# Fitting a nanobody to a DUF4279 domain-containing protein from Gimesia

A strand at a protein's surface poses a double problem for a binder. Its backbone needs hydrogen-bond partners at the right spacing, while its hydrophobic side chains need close, nonpolar cover. In this target, a DUF4279 domain-containing protein from Gimesia, such a strand lay between acidic loops, so a partner also had to accommodate their charge.

Target sequence: MSTTNWCEIYVDGNISCQALAEEVIAITNAKNAHSYNGRRWEVSTTVLSIDVERNQNQKYSSIWSRISAWWRNEKVADDEFLFYPLVISAEPNHESVYKEYKDLIAQIIQRIKCLGLRFALVADFEVE

Starting nanobody (VHH): QVQLVESGGGSVQAGGSLRLSCAASGSVSLSGLAAWFRQAPGKGREGVAVIFKGTYYADAVKGRFTISQDNAKNTLYLQMNSLKPEDTAMYYCAAPRGGDVVINLLGEVGYAYWGQGTQVTVSS

A model of the two together, with the target as the first chain:
């Protein structure tokens, strides 16, 4: 199977988009990072390109809709990670850095776990 | 308890078409990330098509199969055209569960909910 080795990490918990981007910058040792209105961070190195941004998916259109769902005792959908507030999108810059790219993604996941955050990783490559 | 129920399988001649459906109940949503897998006798289960923001297909079915969804009915579809004997398999609908999950789009990793399957048999 031919892949482009992209992944997305959906993140939920007590962390801002800026704080998560700062963790990514530190892990990747990035020297080139740009913020767009504090809602999206572009991080790049010789190994990978990463976006850290607020998730645009909306399950409920308002706080009242969310409160109403709780009052009706509605079950939480098992794919709820698609509505986590933050998303890290990553892809490697070149095939020659594929191993280092995967190692950096693993380090990002481990840091997310250490911070006590919830996550889901979706990838077009096999993850160990 | 999650129930995924596939339907629409059957026997067809090579070159024919079938449309598979998968209905979900319980807490599972087929409007997000959802997939079709297949398993031929004596072989492992392999990814066929996935819908996740866009669509993804195994090379063997690209251009012949189309995955789609109807969010109002919480139903997933697989339109199978130009069927070949090699497409003969049990076809399964699959979906991930939420939270602390790692999902390989066309691989089995991350898919926690599976239907019982619907048989597709393509004769030459």
């Amino acid at each position: 199977m031919s892949t482009t080795n992209w992944c997305e990490i959906y993140v939920d918990g007590n962390i801002s988009c800026q704080a998560l981007a700062e963790e990514v910058i530190a892990i990747t040792n990035a020297k080139n990072a740009h913020s767009y209105n504090g809602r999206r961070w572009e991080v790049s190195t010789t190994v990978l390109s990463i976006d850290v941004e607020r998730n645009q998916n909306q399950k409920y259109s308002s706080i009242w809709s969310r409160i109403s769902a709780w009052w009706r005792n509605e079950k939480v959908a098992d794919d709820e990670f698609l509505f986590y507030p933050l998303v890290i999108s990553a892809e490697p810059n070149h095939e020659s850095v594929y191993k280092e790219y995967k190692d950096l993604i693993a380090q990002i996941i481990q840091r997310i776990k250490c911070l006590g955050l919830r996550f889901a990783l979706v990838a077009d490559f096999e993850v160990e | 308890q999650v129930q995924l129920v596939e339907s629409g399988g059957g026997s067809v001649q090579a070159g024919g078409s079938l449309r598979l459906s998968c209905a979900a109940s319980g807490s599972v949503s087929l409007s997000g990330l959802a997939a079709w897998f297949r398993q031929a006798p004596g072989k492992g289960r392999e990814g066929v098509a996935v819908i996740f923001k866009g669509t993804y297909y195994a090379d063997a079915v690209k251009g012949r199969f189309t995955i789609s969804q109807d969010n109002a009915k919480n139903t997933l579809y697989l339109q199978m055209n130009s069927l070949k004997p090699e497409d003969t398999a049990m076809y399964y609908c699959a979906a991930p569960r939420g939270g602390d999950v790692v999902i390989n789009l066309l691989g089995e990793v991350g898919y926690a909910y599976w239907g019982q399957g619907t048989q597709v048999t393509v004769s030459s």

All structures and binding outcomes here came from prediction, and none was measured. Numbering runs sequentially along each chain, without an antibody numbering scheme.

In the starting model, the binder's third complementarity-determining region (CDR3) ran along the target's strand, forming backbone hydrogen bonds to Phe119, Leu121 and Ala123. CDR2 covered the target's Trp6 and Tyr10, and CDR1 approached the loop around its Asp78. Each design was built from the best design so far and compared with it.

## Ser27 to Tyr and Arg97 to Lys

With Ser27 to Tyr in CDR1 and Arg97 to Lys in CDR3, predicted binding was flat against the starting design. Ser27 had hydrogen-bonded to the target's Asp78, and Arg97 had rested against the same residue. Tyrosine only grazed Ala77 and Asp78, and lysine only grazed Asp78, suggesting that the original contacts contributed little. Neither substitution was kept.

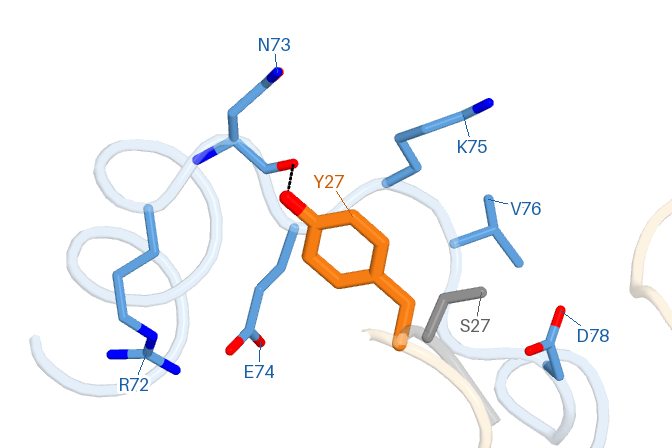
Ser27 to Tyr near the target's Lys75, Val76 and Asp78, with the old side chain in gray, the new one in orange and target residues in blue. Each close-up shows one of several predicted models, with close polar atoms joined by dashes; only those that persist from model to model count as bonds in the text.

## Leu106 to Gly

In the Leu106 to Gly variant, predicted recognition of the target was poorer. Neither residue made a lasting target contact from this CDR3 position, so contacts did not explain the decline. Glycine may have loosened the loop, since it allows the backbone more freedom. Leucine stayed.

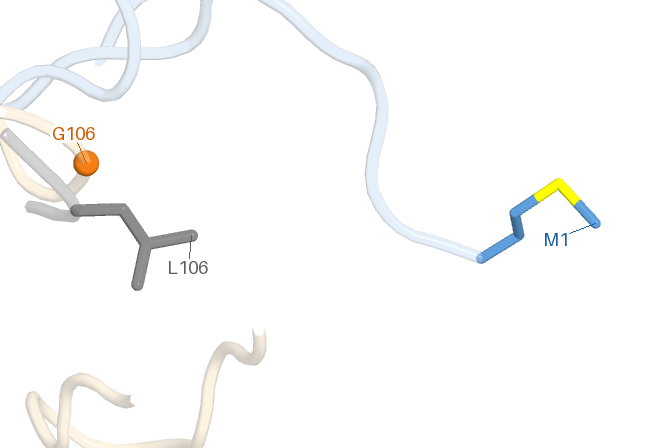
Leu106 to Gly beside the target's Met1.

## Leu33 to Arg and Asn104 to Gly

Modelled affinity following Leu33 to Arg in CDR1 and Asn104 to Gly in CDR3 decreased sharply. Leu33 had covered the target's Val122, and Asn104 had brushed Ala123, Phe125 and Glu126. No reliable bound arrangement emerged for the variant. A charge against valine and a more flexible CDR3 were both plausible causes, and the pair was discarded.

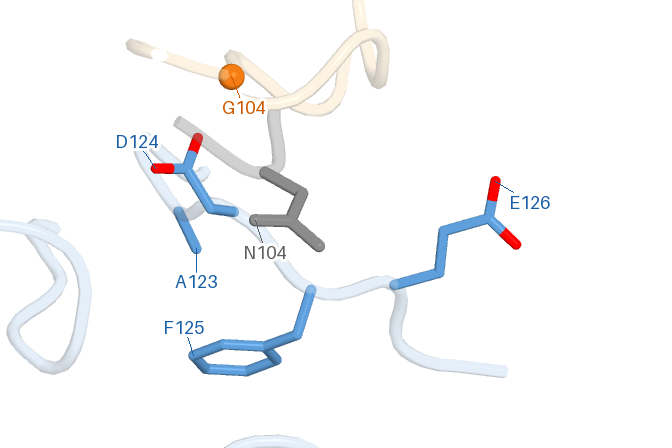
Asn104 to Gly beside the target's Ala123, Asp124, Phe125 and Glu126.

## Val101 to Gly

Changing Val101 to Gly in CDR3 left predicted affinity essentially unchanged. Valine had touched the target's Ala120 and made a backbone hydrogen bond with Leu121. Glycine gave up the packing but bonded to the backbones of both Phe119 and Leu121. Meanwhile, the binder's Ser27 and Asp100 lost their backbone pairing with Asp78 and Phe119, respectively. Gains and losses apparently balanced, and valine was retained.

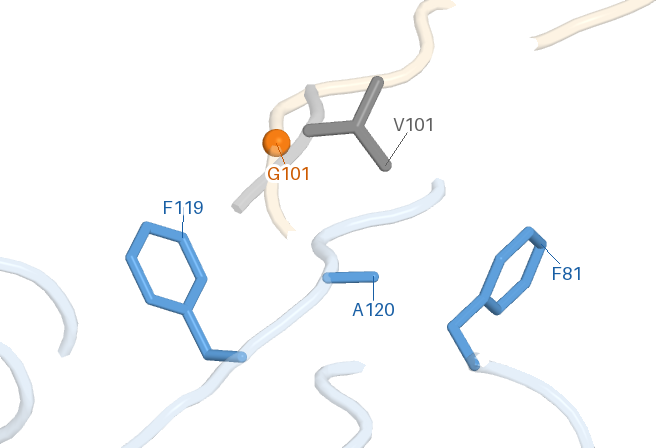
Val101 to Gly near the target's Phe81, Phe119 and Ala120.

## Val102 to Tyr and Asn104 to Arg

Val102 to Tyr and Asn104 to Arg, both in CDR3, brought predicted binding down. Tyrosine kept valine's contacts with the target's Leu121 and Val127, added Ile109 and Phe119, and hydrogen-bonded to Lys113. Arginine replaced asparagine's light contacts with packing against Asp124 and a salt bridge to Glu126. These additions did not explain the outcome, a reminder that more contacts need not mean a better fit. Both substitutions were dropped.

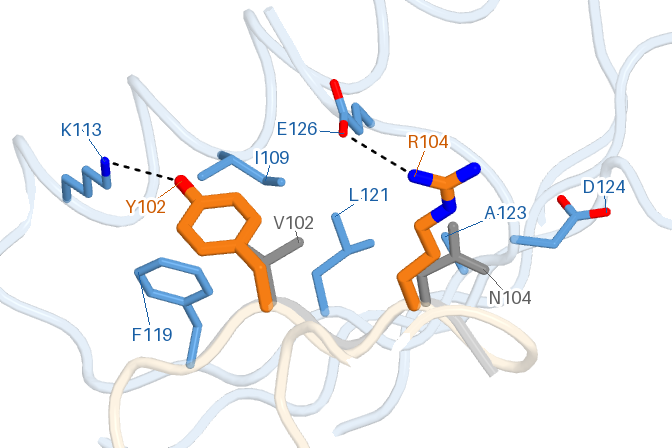
Val102 to Tyr and Asn104 to Arg among the target's Ile109, Lys113, Phe119, Leu121, Asp124 and Glu126.

## Leu106 to Ile

The Leu106 to Ile variant was predicted to recognize the target less well. Isoleucine reached the target's Met1, Thr3 and Asp124, where leucine had no lasting contact, while the binder's Asp100 lost its backbone pairing with Phe119. Isoleucine branches closer to the backbone and may have suited the loop less well, though the contacts left the cause unclear. Leucine again stayed.

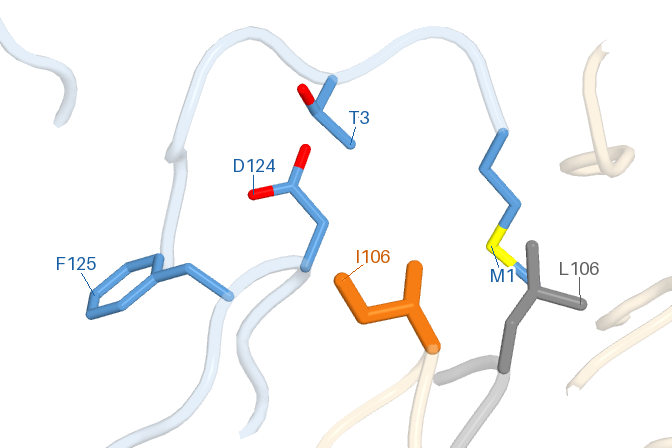
Leu106 to Ile near the target's Met1, Thr3, Asp124 and Phe125.

## Asp100 to Tyr

After Asp100 to Tyr in CDR3, computed affinity fell steeply. Aspartate had lain against the target's Phe119 and hydrogen-bonded to its backbone. With tyrosine, the complex could not be modelled with confidence. A bulky ring probably could not replace a short hydrogen-bond acceptor at this end of the strand, and the design was set aside.

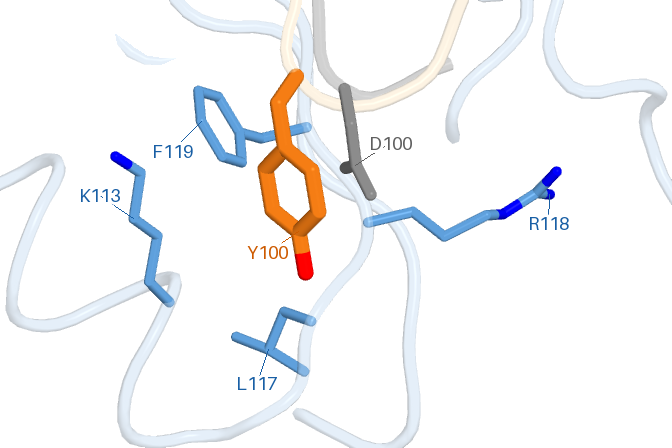
Asp100 to Tyr beside the target's Lys113, Leu117, Arg118 and Phe119.

## Ser27 to Ala

Ser27 to Ala kept expected affinity about where it was. Alanine removed this CDR1 residue's hydroxyl and its hydrogen bond to the target's Asp78, but preserved the backbone bond. The hydroxyl therefore seemed dispensable, consistent with the earlier tyrosine variant. With nothing gained, serine remained.

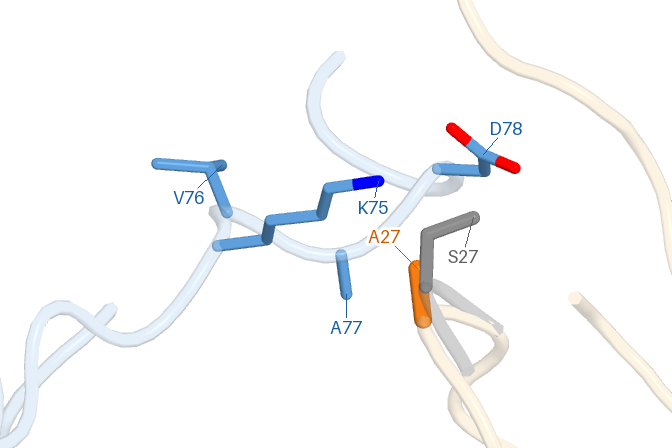
Ser27 to Ala beside the target's Lys75, Val76, Ala77 and Asp78.

## Ser29 to Arg

With Ser29 to Arg in CDR1, modelled binding was level with the best design so far. Serine had nestled against the target's Ala77, which arginine only skimmed, and no salt bridge formed with the nearby aspartates. The binder's Asp100 also lost its backbone pairing with Phe119. Placing a positive charge near an acidic loop was apparently not enough, and it was not adopted.

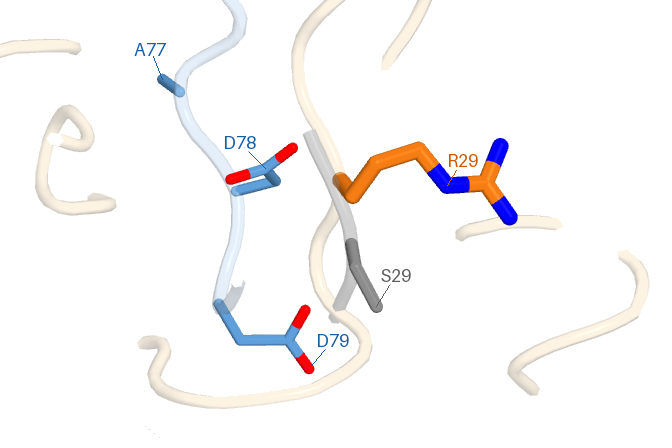
Ser29 to Arg near the target's Ala77, Asp78 and Asp79.

## Gly32 to Glu and Leu105 to Tyr

In the variant with Gly32 to Glu in CDR1 and Leu105 to Tyr in CDR3, predicted recognition was much poorer. Gly32 had lightly touched the target's Asp79 and Leu82. Leu105 had fitted against Trp6 and Val122 and paired with Ala123's backbone. The variant yielded no dependable model of the complex. Glutamate might have repelled Asp79, or tyrosine might have crowded leucine's space, and neither was carried forward.

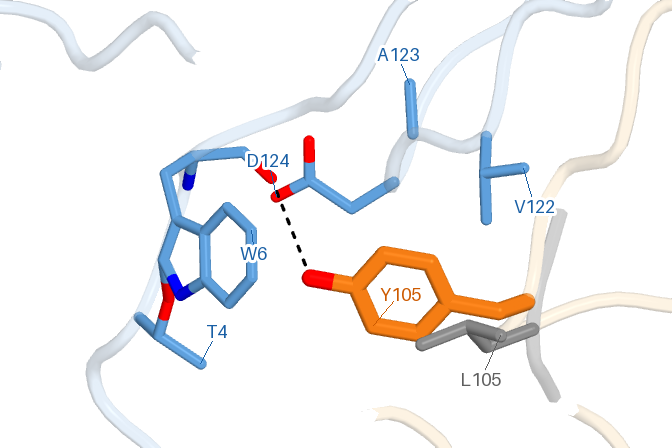
Leu105 to Tyr among the target's Thr4, Trp6, Val122, Ala123 and Asp124.

## Val102 to Met

Predicted affinity following Val102 to Met increased. Methionine preserved valine's packing against the target's Leu121 and Val127 and extended to Phe119. Its longer, flexible side chain plausibly followed this hydrophobic surface more closely. The binder's Asp100 again lost its backbone pairing with Phe119, so that bond did not track the outcomes. This became the best design so far.

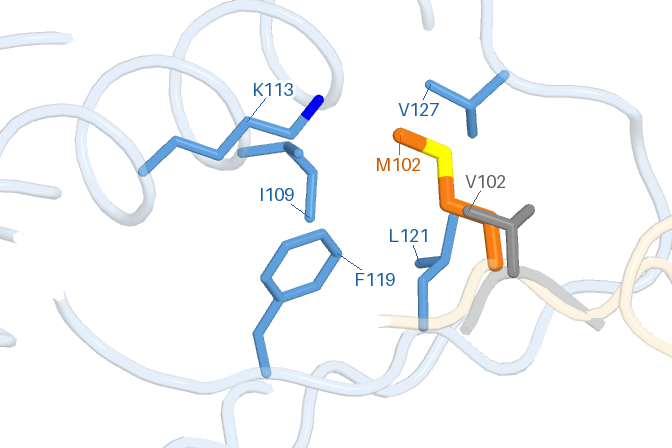
Val102 to Met among the target's Ile109, Phe119, Leu121 and Val127.

## Asp100 to Glu

On the Met102 background, Asp100 to Glu lowered predicted affinity. Glutamate still lay against the target's Phe119 but lost the hydrogen bond that aspartate made to its backbone. The charge was the same, so the extra methylene probably misplaced the carboxylate. Together with the tyrosine result, this pointed to a need for a short acceptor, and aspartate stayed.

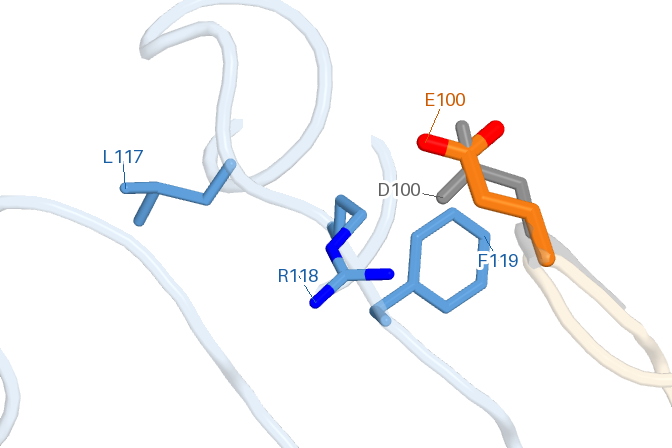
Asp100 to Glu beside the target's Leu117, Arg118 and Phe119.

## Val101 to Gly and Asn104 to Tyr

Combining Val101 to Gly with Asn104 to Tyr sent predicted binding up. Glycine again traded packing against the target's Ala120 for backbone pairing with Phe119, while keeping Leu121. Where asparagine had only brushed the stretch from Ala123 to Glu126, tyrosine lay against Phe125 and Glu126 and hydrogen-bonded to Val127's backbone. Glycine alone had been neutral, which made tyrosine the likelier contributor, although that comparison preceded Met102. Both were carried forward.

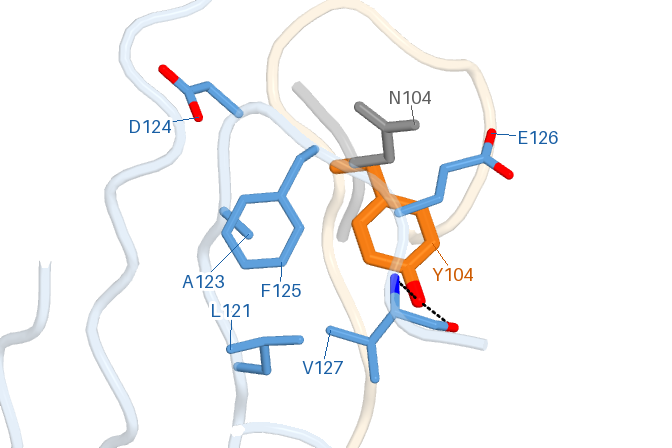
Asn104 to Tyr beside the target's Asp124, Phe125, Glu126 and Val127.

## Arg97 to Leu and Leu106 to Trp

In the variant with Arg97 to Leu and Leu106 to Trp, both in CDR3, modelled recognition was better. Arg97 had by now only grazed the target's Asp78, and leucine lightly touched both Asp78 and Phe81. Tryptophan's broad ring reached Met1 and Asp124, where Leu106 had no lasting contact.

Elsewhere, the binder's Gly98 gained backbone bonds with the target's Glu80 and Phe81, and Met102 shifted from Ile109 toward Val127. The binder's Lys53 and Tyr104 lost their hydrogen bonds to Tyr10 and Val127, respectively. CDR3 seemed to have resettled, and neither substitution could take sole credit. Both joined the best design so far.

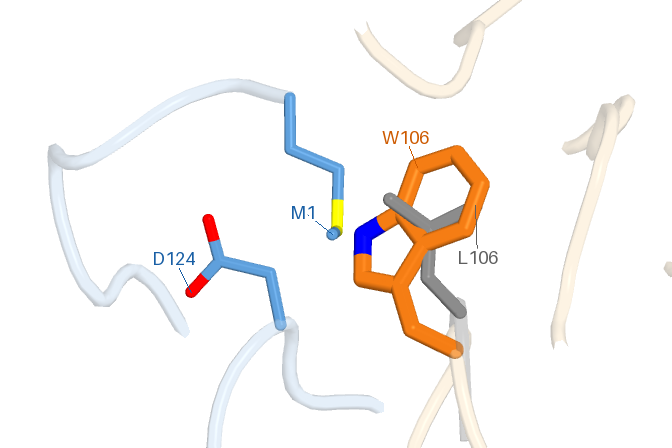
Leu106 to Trp beside the target's Met1 and Asp124.

## Met102 to Val

When Met102 was changed back to Val, predicted affinity was maintained. Valine gave up the target's Phe119 but kept Leu121 and Val127, and the binder's Lys53 regained its hydrogen bond to Tyr10. Methionine's earlier advantage thus seemed to depend on the surrounding loop. The reversal offered no gain, so methionine remained.

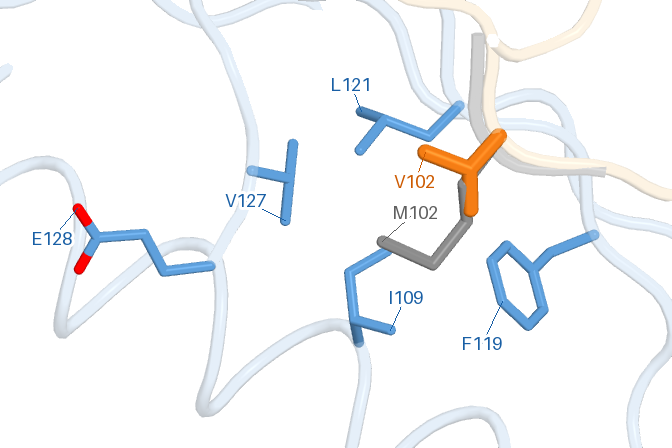
Met102 to Val among the target's Ile109, Phe119, Leu121 and Val127.

## Lys53 to Gly and Trp106 to Phe

Lys53 to Gly in CDR2 and Trp106 to Phe in CDR3 together reduced computed affinity. Glycine removed the salt bridge to the target's Glu8, and the smaller ring lost hold of Met1 and Asp124. The binder's Met102, Ile103 and Tyr104 also lost packing against Val127, Val122 and Asp124, respectively, although Tyr104 regained its hydrogen bond to Val127. Either substitution could have been responsible, and neither was kept.

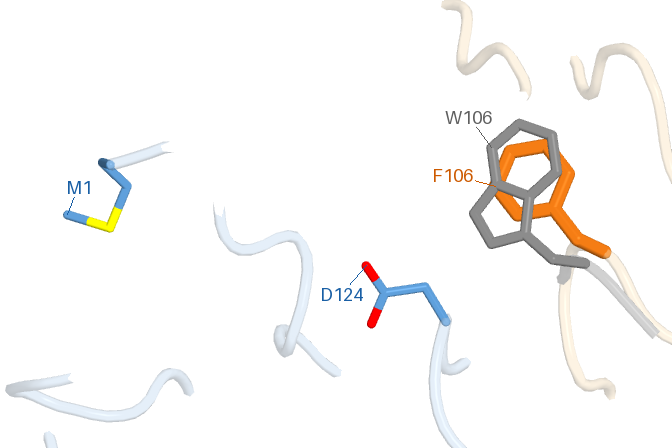
Trp106 to Phe beside the target's Met1 and Asp124.

## The best design overall

The best design carried Arg97 to Leu, Val101 to Gly, Val102 to Met, Asn104 to Tyr and Leu106 to Trp, all in CDR3. It was predicted to bind far better than the starting nanobody, and its interface was modelled with confidence.

Final sequence: QVQLVESGGGSVQAGGSLRLSCAASGSVSLSGLAAWFRQAPGKGREGVAVIFKGTYYADAVKGRFTISQDNAKNTLYLQMNSLKPEDTAMYYCAAPLGGDGMIYLWGEVGYAYWGQGTQVTVSS

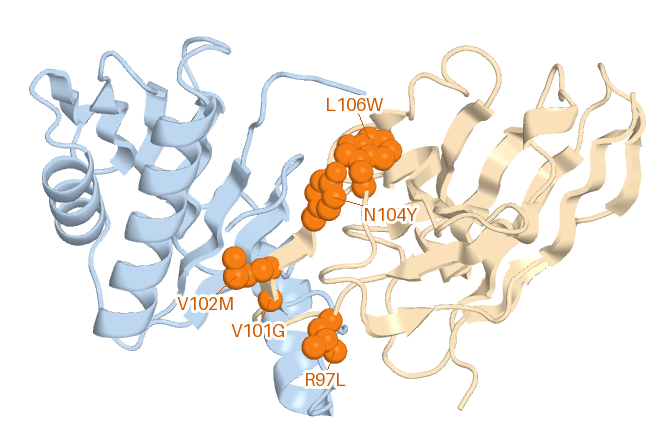
The whole final complex, with the target in pale blue, the binder in pale orange and side chains that differ from the start as orange spheres.

## What this target wants from a binder

The predictions favored a CDR3 whose backbone paired with the target's Phe119, Leu121 and Ala123, through the binder's Gly101, Ile103 and Leu105. Just before this stretch, they favored aspartate at binder position 100, which in the final model also formed a salt bridge with Arg118 and a hydrogen bond with Tyr84.

Hydrophobic side chains carried much of the remaining interface. The binder's Leu33, Phe52, Ile103 and Leu105 surrounded the target's Val122, while Phe52, Tyr56 and Leu105 covered Trp6. Methionine or valine at binder position 102 suited Leu121 and Val127. The favored combinations put tyrosine at 104 against Phe125 and Glu126, tryptophan at 106 against Met1 and Asp124, and leucine at 97, and kept Lys53 opposite Glu8. None of these last choices was tested alone. Binder positions 27 and 29 tolerated change without benefit.

The predictions argued against tyrosine or glutamate at binder position 100, and glycine or isoleucine at 106. They also disfavored the pairs Arg33 with Gly104, Glu32 with Tyr105, Tyr102 with Arg104, and Gly53 with Phe106. Overall, they favored preserving the strand pairing and fitting nonpolar and aromatic side chains around it over adding positive charge near the acidic loops.